Design review of a minibinder against Deinococcus wulumuqiensis mRNA interferase

The target was the mRNA interferase of Deinococcus wulumuqiensis.

Target sequence: MERGQIWWADLGEPRGSRPAFARPVIILQIDSINVSQINTVIVVALTSNLNGSDLPGNTVLEPEQSGLQKTSLVNATQIQTINKTELLEYVGTLSLLDMRAVDAGLRLVLGL

Starting binder sequence: SKEKKEREERRKRVKKIVDKFEKKLDAEIWFTFDPKGKNSDRVILITPSGKYFFIDLDDPEKMRKTEEKVLKVYPEEEREIVREFFELLLQ

A model of the two together, with the target as the first chain:
């Protein structure tokens, strides 16, 4: 598991408006931490609901970019720390260019 | 290449099945494929209650076992729709 990979993850039961149940996520945690004994990983959720496509920071990914058959939105405000055991299956890996776009959106929404 | 064309044709066929059955099964259904090219393709079915099922398109025996689990989640009157979905995936 490496930064920039897309995985299916079990996000658990709904808690308000947060993403829940099985969702595709992008690994955000840097690889020097990913290979460590830490039990958690930082991710950002994807959705097939494209209503937020115009919001600053969100990135649209097509199937050729993500490995998912549906056009997907990187929901930049939906950053979560989850257990590594909640990662279910690998989907694909973003190109360097696509991951730069995701990174730019994350910096915007986090004020960094 | 011939392998790339065959993968794209499989993806199109499975995508049509997935799109057709999302409403029929009242479920969120996704198709994914192994980018490394050696592992089986996957369909993921997610029910409104959040139960999820990974369906391995290259393992028919495992698919039949998964079908049995999915049938138990659906009411009896909808079981034929579940069977039709799995029969189409097995083709």
């Amino acid at each position: 598991m490496e930064r920039g990979q897309i995985w299916w993850a079990d996000l658990g039961e709904p808690r308000g408006s947060r993403p829940a149940f099985a969702r595709p996520v992008i690994i955000l945690q840097i690889d020097s931490i990913n290979v460590s004994q830490i039990n958690t990983v930082i991710v950002v959720a994807l959705t097939s609901n494209l209503n937020g496509s115009d919001l600053p920071g969100n990135t649209v990914l097509e199937p050729e970019q993500s490995g998912l058959q549906k056009t997907s939105l990187v929901n930049a405000t939906q950053i979560q720390t989850i257990n590594k055991t909640e990662l279910l299956e690998y989907v694909g890996t973003l190109s360097l260019l696509d991951m730069r776009a995701v990174d730019a959106g994350l910096r915007l929404v986090l004020g960094l | 290449s011939k392998e790339k064309k065959e993968r794209e044709e499989r993806r199109k066929r499975v995508k049509k099945i997935v799109d057709k059955f999302e409403k029929k099964l009242d479920a969120e259904i996704w198709f994914t494929f192994d980018p490394k090219g050696k592992n089986s393709d996957r369909v993921i079915l997610i029910t409104p209650s959040g139960k999820y099922f990974f369906i391995d398109l290259d393992d028919p025996e495992k698919m039949r076992k998964t079908e049995e689990k999915v049938l138990k989640v659906y009411p009896e009157e909808e079981r034929e729709i579940v069977r039709e979905f799995f029969e189409l995936l097995l083709q």

All structures and binding effects described here were computed from modelled complexes, and none was measured.

The first variant was F31Y/F54L. Binder Phe31, on the first strand, lay against target Gln69 and hydrogen-bonded to its backbone, while Phe54, on the third, covered target Trp8, Leu88 and Glu89. The pair was predicted to destabilize the complex severely. No reliable binding mode emerged, so the cost of the added hydroxyl could not be separated from that of the missing ring.

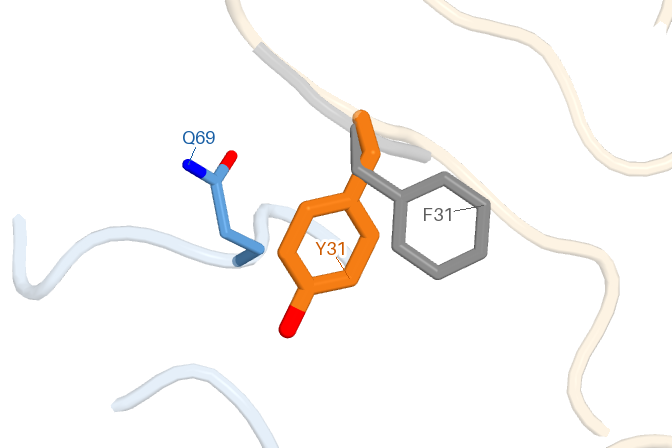
F31Y near target Gln69, with the variant superposed on the earlier pose, the old side chain gray, the new one orange and the target blue. In every panel, a dashed line is a polar contact in that particular model; the description keeps to bonds found in a majority of the models.

F33Y/R42Q altered the binder's loop residue Phe33, which rested on target Gly67, and its second-strand Arg42, which formed a salt bridge with target Glu89. This was a poorer predicted binder. Tyr33 only grazed target Gly67 and Val91, and Gln42 hardly reached Glu89. Looser packing and the lost charge pair could each have contributed.

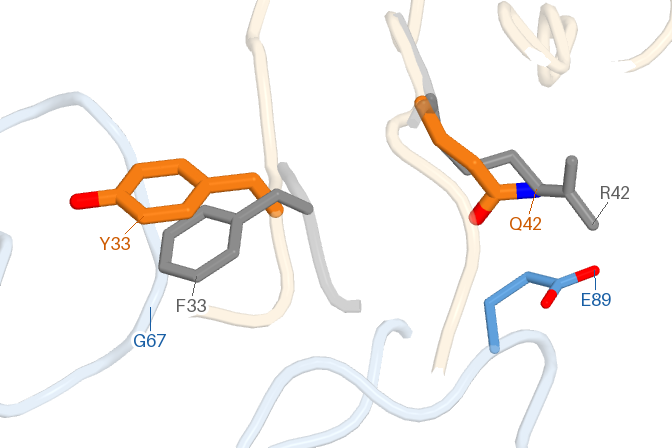
F33Y and R42Q with target Gly67 and Glu89.

F33Y/P48A combined the same mutation over target Gly67 with one at binder Pro48, a loop residue that brushed target Phe21. The predicted effect was negative. Tyr33 stayed on Gly67, but Phe31 lost a hydrogen bond to target Gln69 and binder Thr32 left target Val91. The two tyrosine variants suggested that the hydroxyl fitted poorly, though neither isolated it.

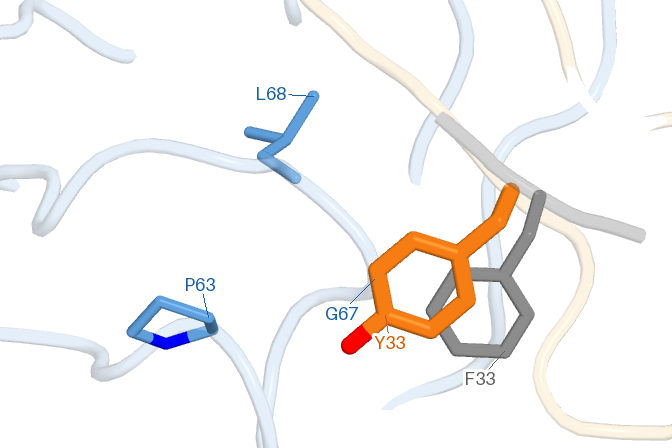
F33Y beside target Pro63, Gly67 and Leu68.

D19E/N39G changed Asp19 in the binder's first helix, which skimmed target Gln69, and loop residue Asn39, which had no lasting target contact. The result was a predicted gain, and this variant became the parent sequence. Neither new residue engaged the target steadily, so contacts did not explain it. Glutamate's greater helix propensity or glycine's freedom in a loop may have suited the binder's fold.

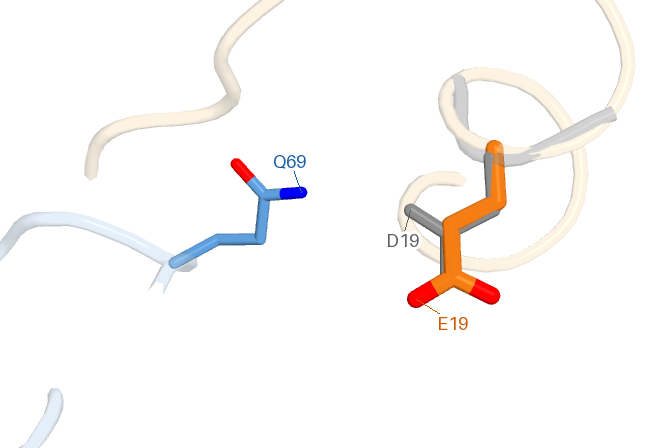
D19E with target Gln69.

In F31M/L45V, the binder's ring against target Gln69 was replaced along with Leu45, a second-strand residue outside the interface. The mutations were predicted to stabilize the complex and were carried forward. Met31 preserved the backbone hydrogen bonds and packing at Gln69, which binder Phe33 now also reached, while Thr32 left target Leu68. Flexible methionine may have eased the fit, or valine may have favored the strand.

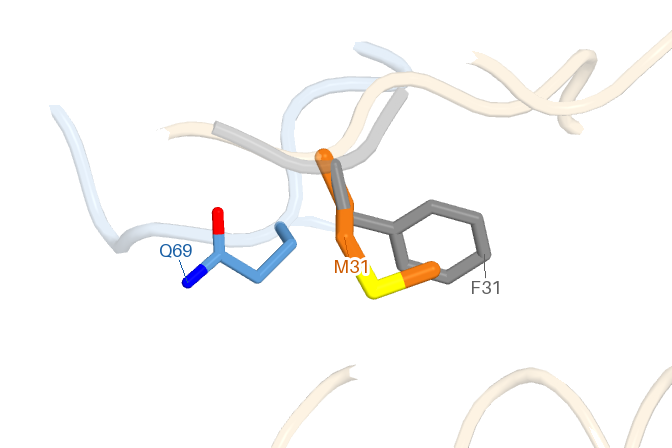
F31M against target Gln69.

E22W/W30D replaced binder Glu22, a helix residue salt-bridged to target Lys70, and first-strand Trp30, which nestled among target Trp8, Pro24, Ser48, Leu68 and Lys70. A large predicted loss followed, and the binder could not be placed with confidence. Putting a small carboxylate into that mostly nonpolar site was probably costly, although the salt bridge was removed too.

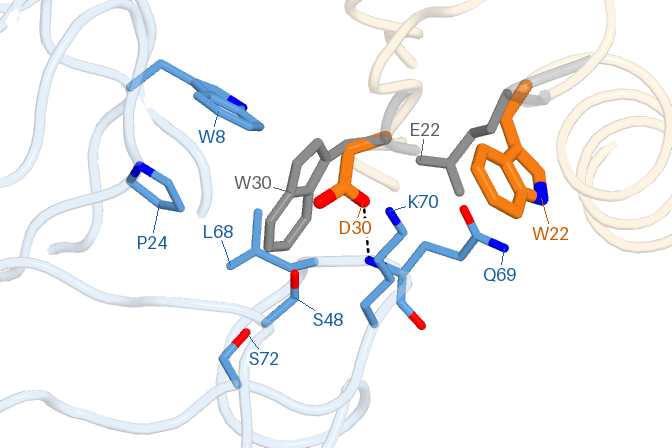
W30D and E22W with target Trp8, Pro24, Ser48, Leu68, Gln69, Lys70 and Ser72.

D26G/F53A involved two binder residues without steady target contacts, Asp26 in a loop and Phe53 on the third strand. It was predicted to improve binding and became the parent sequence. Both sites stayed out of the interface, but binder Thr32 traded packing on target Trp8 for a hydrogen bond, and Pro35 shifted from target Gly67 to Tyr90 and Val91. Binder Tyr52 lost its hydrogen bond to target Asp10. The benefit seemed indirect, perhaps from a resettling of the sheet.

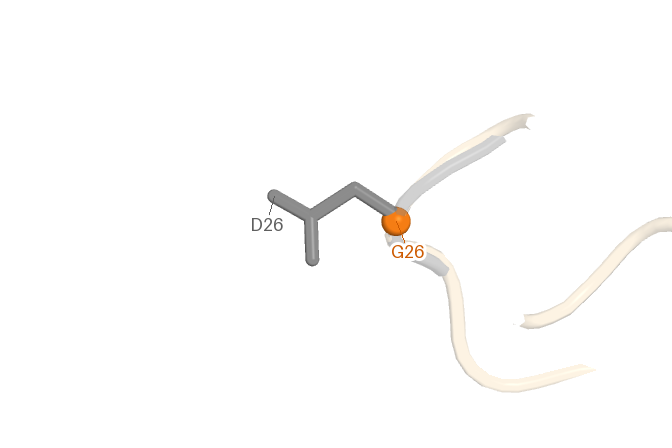
D26G, with no target residue near enough to draw.

E28D/R42Y changed two salt-bridging binder residues, first-strand Glu28, paired with target Arg23, and Arg42, paired with target Glu89. It was predicted to impair binding. The shorter Asp28 paired with target Lys70 instead, while Tyr42 lay against target Trp8 and Glu89 and hydrogen-bonded to the Tyr90 backbone. Binder Pro35 lost its new packing. The added contacts apparently did not repay those surrendered.

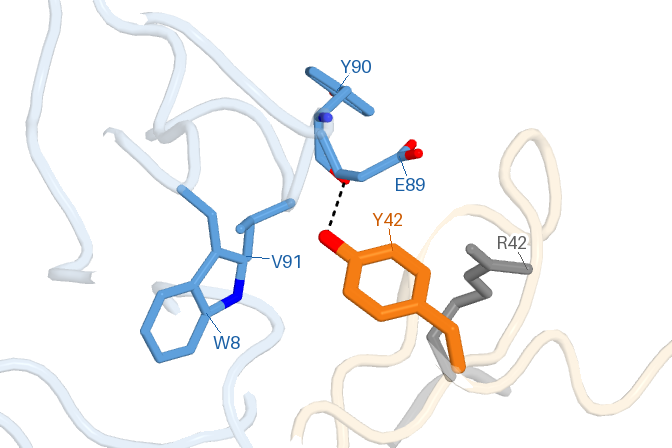
R42Y among target Trp8, Glu89, Tyr90 and Val91.

F33G/F54L removed two binder rings. Phe33 by now lay along target Gly67, Leu68 and Gln69, with a backbone hydrogen bond to Gly67, and Phe54 still covered target Trp8, Leu88 and Glu89. The variant was a far poorer predicted binder. Both replacements made only glancing contacts, Met31 lost its backbone pairing with target Gln69, and Trp30 left target Pro24. One or both rings probably held the first strand in position.

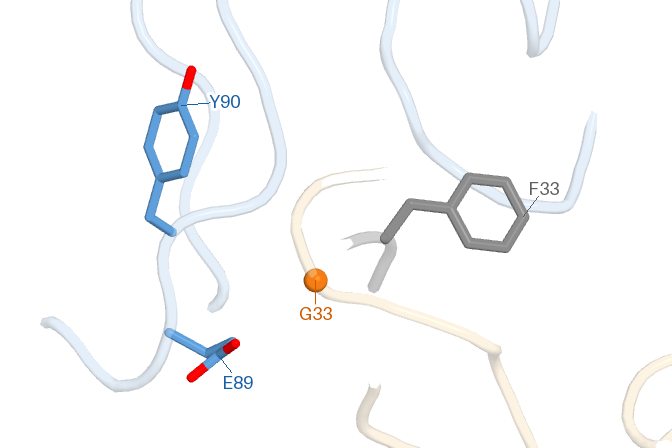
F33G near target Glu89 and Tyr90, with the old binder superposed on the new pose.

R42A/Y52F trimmed the binder's partner for target Glu89 and took the hydroxyl from third-strand Tyr52, which sat on target Ala22 and Leu88. The predicted effect was strongly negative. Phe52 kept that packing and added target Asp10, whereas Ala42 made no stable contact and Pro35 left target Tyr90. The missing salt bridge was the likelier cause, though the hydroxyl may also have mattered.

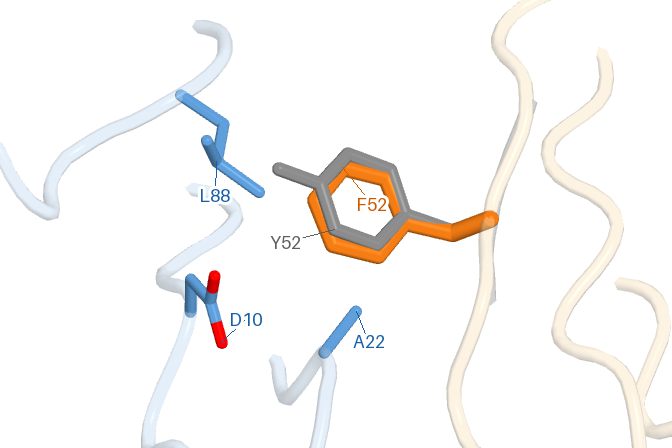
Y52F with target Asp10, Ala22 and Leu88.

R42H/P48E exchanged the binder arginine facing target Glu89 and the proline bordering target Phe21. It was predicted to destabilize the complex greatly. His42 touched and hydrogen-bonded to Glu89, and Glu48 remained marginal at Phe21. A shorter, mostly neutral histidine probably could not stand in for arginine, and losing proline may have loosened the loop.

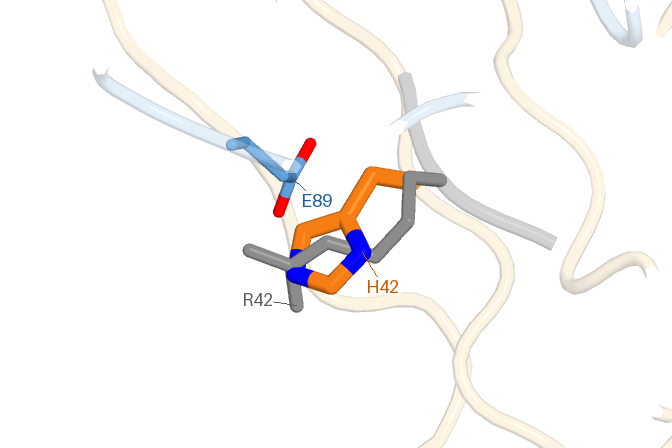
R42H beside target Glu89.

F33V/F54Y put a branched side chain where binder Phe33 had followed target Gly67 to Gln69, and added a hydroxyl to Phe54 over target Trp8, Leu88 and Glu89. The predicted loss was large, with no dependable pose to inspect. Valine may have covered too little of the target loop, or the hydroxyl may have been hard to bury.

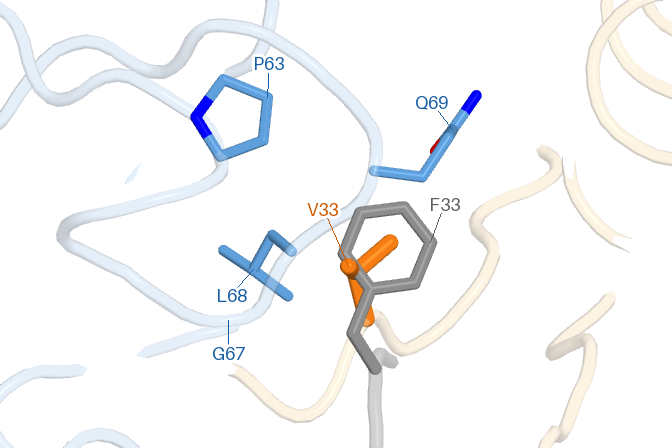
F33V with target Pro63, Gly67, Leu68 and Gln69.

E28K/Y52K placed lysines at binder Glu28, the partner of target Arg23, and Tyr52, which covered target Ala22 and Leu88. These were predicted to impair binding severely, and the modelled arrangement was uncertain. Repulsion from Arg23 and the loss of aromatic packing were both plausible reasons.

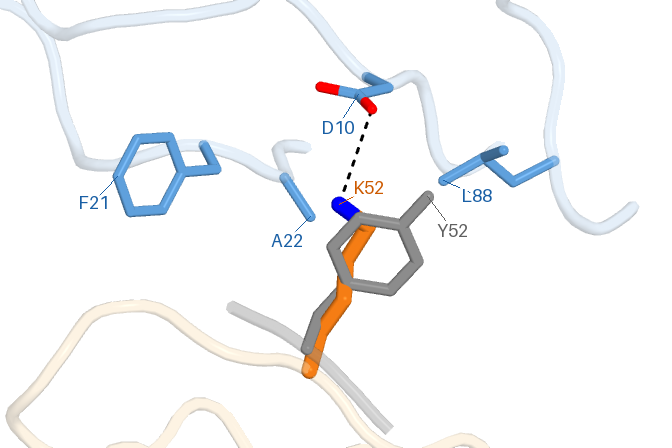
Y52K near target Asp10, Phe21, Ala22 and Leu88.

V18L/F54L enlarged binder Val18, a helix residue just reaching target Gln69, and shrank Phe54 on target Trp8, Leu88 and Glu89. This was a much poorer predicted binder. Leu18 stayed peripheral, Leu54 retained only Glu89, and binder Thr32 went from hydrogen-bonding with target Trp8 to packing against it. Every variant containing F54L had fared badly, suggesting that leucine could not span this patch.

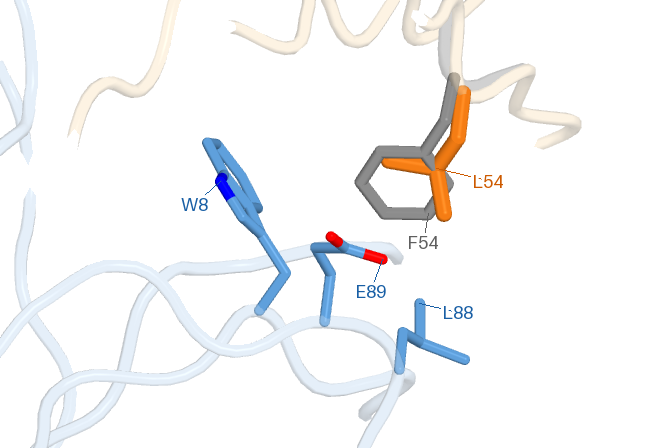
F54L with target Trp8, Leu88 and Glu89.

W30Y/Y52V reduced two binder aromatics, Trp30 in its site around target Trp8, Pro24 and Leu68, and Tyr52 on target Ala22 and Leu88. The predicted effect was sharply negative. No trustworthy pose resulted, but the smaller side chains presumably left one or both surfaces underfilled.

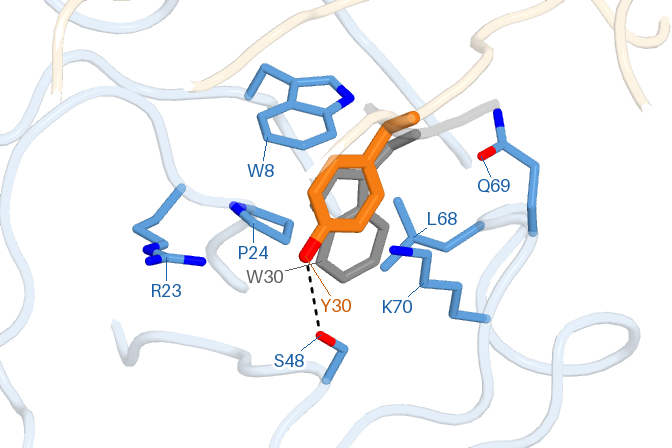
W30Y among target Trp8, Arg23, Pro24, Ser48, Leu68, Gln69 and Lys70.

R42L/Y52E made the binder's partner for target Glu89 nonpolar and its ring over target Ala22 and Leu88 acidic. A heavy predicted loss resulted, without a well-defined complex. Leucine could not form the salt bridge, and Glu52 would probably have been ill suited to a nonpolar patch beside target Asp10.

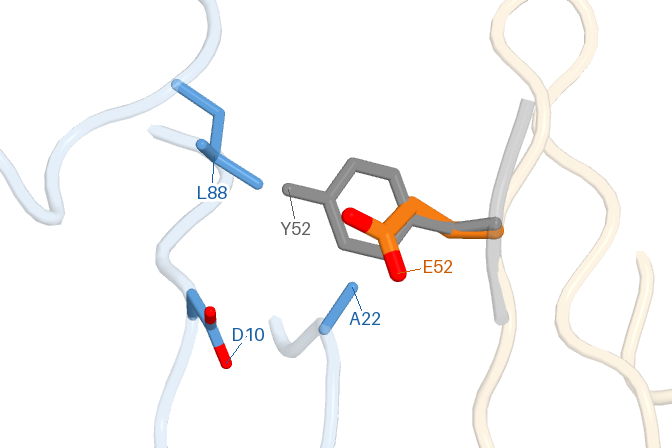
Y52E with target Asp10, Ala22 and Leu88.

V18T/P48S introduced hydroxyls at binder Val18 and Pro48, which lightly touched target Gln69 and Phe21, respectively. The pair was predicted to destabilize the complex markedly. Thr18 gained a hydrogen bond to Gln69 and Ser48 stayed marginal, but Phe33 came off target Leu68 and Gln69, and Thr32 lost its hydrogen bond to target Trp8. These peripheral mutations seemed to disturb more central contacts.

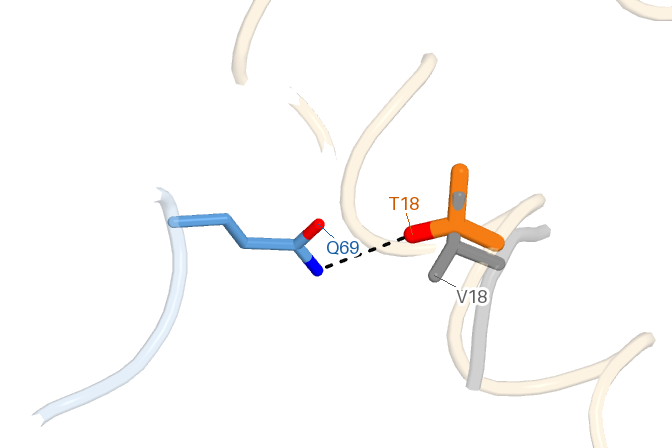
V18T beside target Gln69.

K15Y/M31Q changed two binder neighbors of target Gln69, helix residue Lys15, which scarcely reached it, and Met31, which packed and hydrogen-bonded there. The variant was predicted to impair binding greatly. Both new residues lay against Gln69, and Gln31 kept the backbone pairing but lost the additional hydrogen bond. Binder Thr32 lost its bond to target Trp8 and its contact with target Val91. Added bulk or polarity around Gln69 may have shifted the strand.

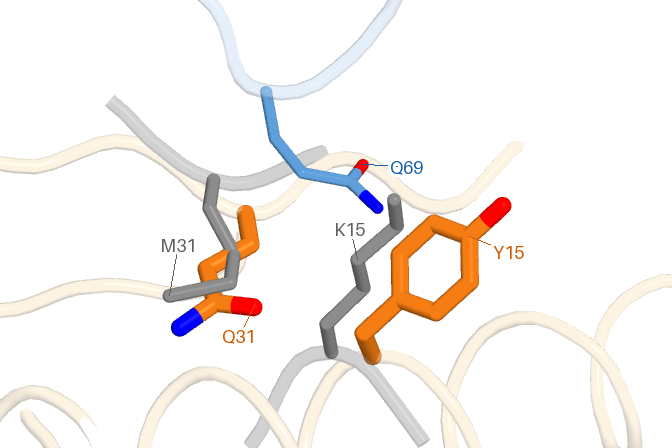
M31Q and K15Y with target Gln69.

The best design overall combined D19E/N39G, F31M/L45V and D26G/F53A. It was a far better predicted binder than the start, with a confidently modelled interface.

Final binder sequence: SKEKKEREERRKRVKKIVEKFEKKLGAEIWMTFDPKGKGSDRVIVITPSGKYAFIDLDDPEKMRKTEEKVLKVYPEEEREIVREFFELLLQ

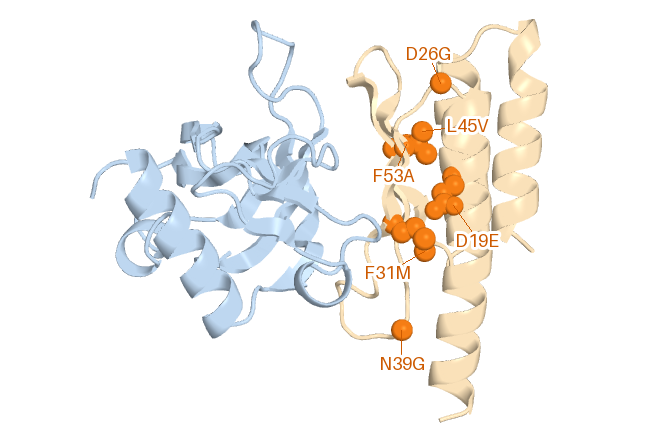
The final complex, with the target pale blue, the binder pale orange and side chains that differ from the start as orange spheres.

The predictions favored a binder whose backbone at Ile29, Met31 and Phe33 hydrogen-bonded along the target loop from Gly67 to Lys70, with a nonpolar side chain at position 31. They favored aromatic cover from Trp30 around target Trp8, Pro24 and Leu68, Phe33 on that loop, Tyr52 on target Ala22 and Leu88, and Phe54 across target Trp8, Leu88 and Glu89. Binder Ile44, Ile46 and a hydrogen-bonding Thr32 also met target Trp8, while binder Pro35 rested on target Tyr90 and Val91. Binder Glu22, Glu28 and Arg42 supplied complementary charges for target Lys70, Arg23 and Glu89, respectively.

Because mutations came in pairs, these individual preferences remained inferences. The predictions argued against shrinking the interface aromatics or making them more polar, replacing Arg42 or Pro48, and trading salt bridges for extra packing. The predicted gains came from variants that preserved the main contacts and mostly adjusted the binder's supporting helix, strands and loops.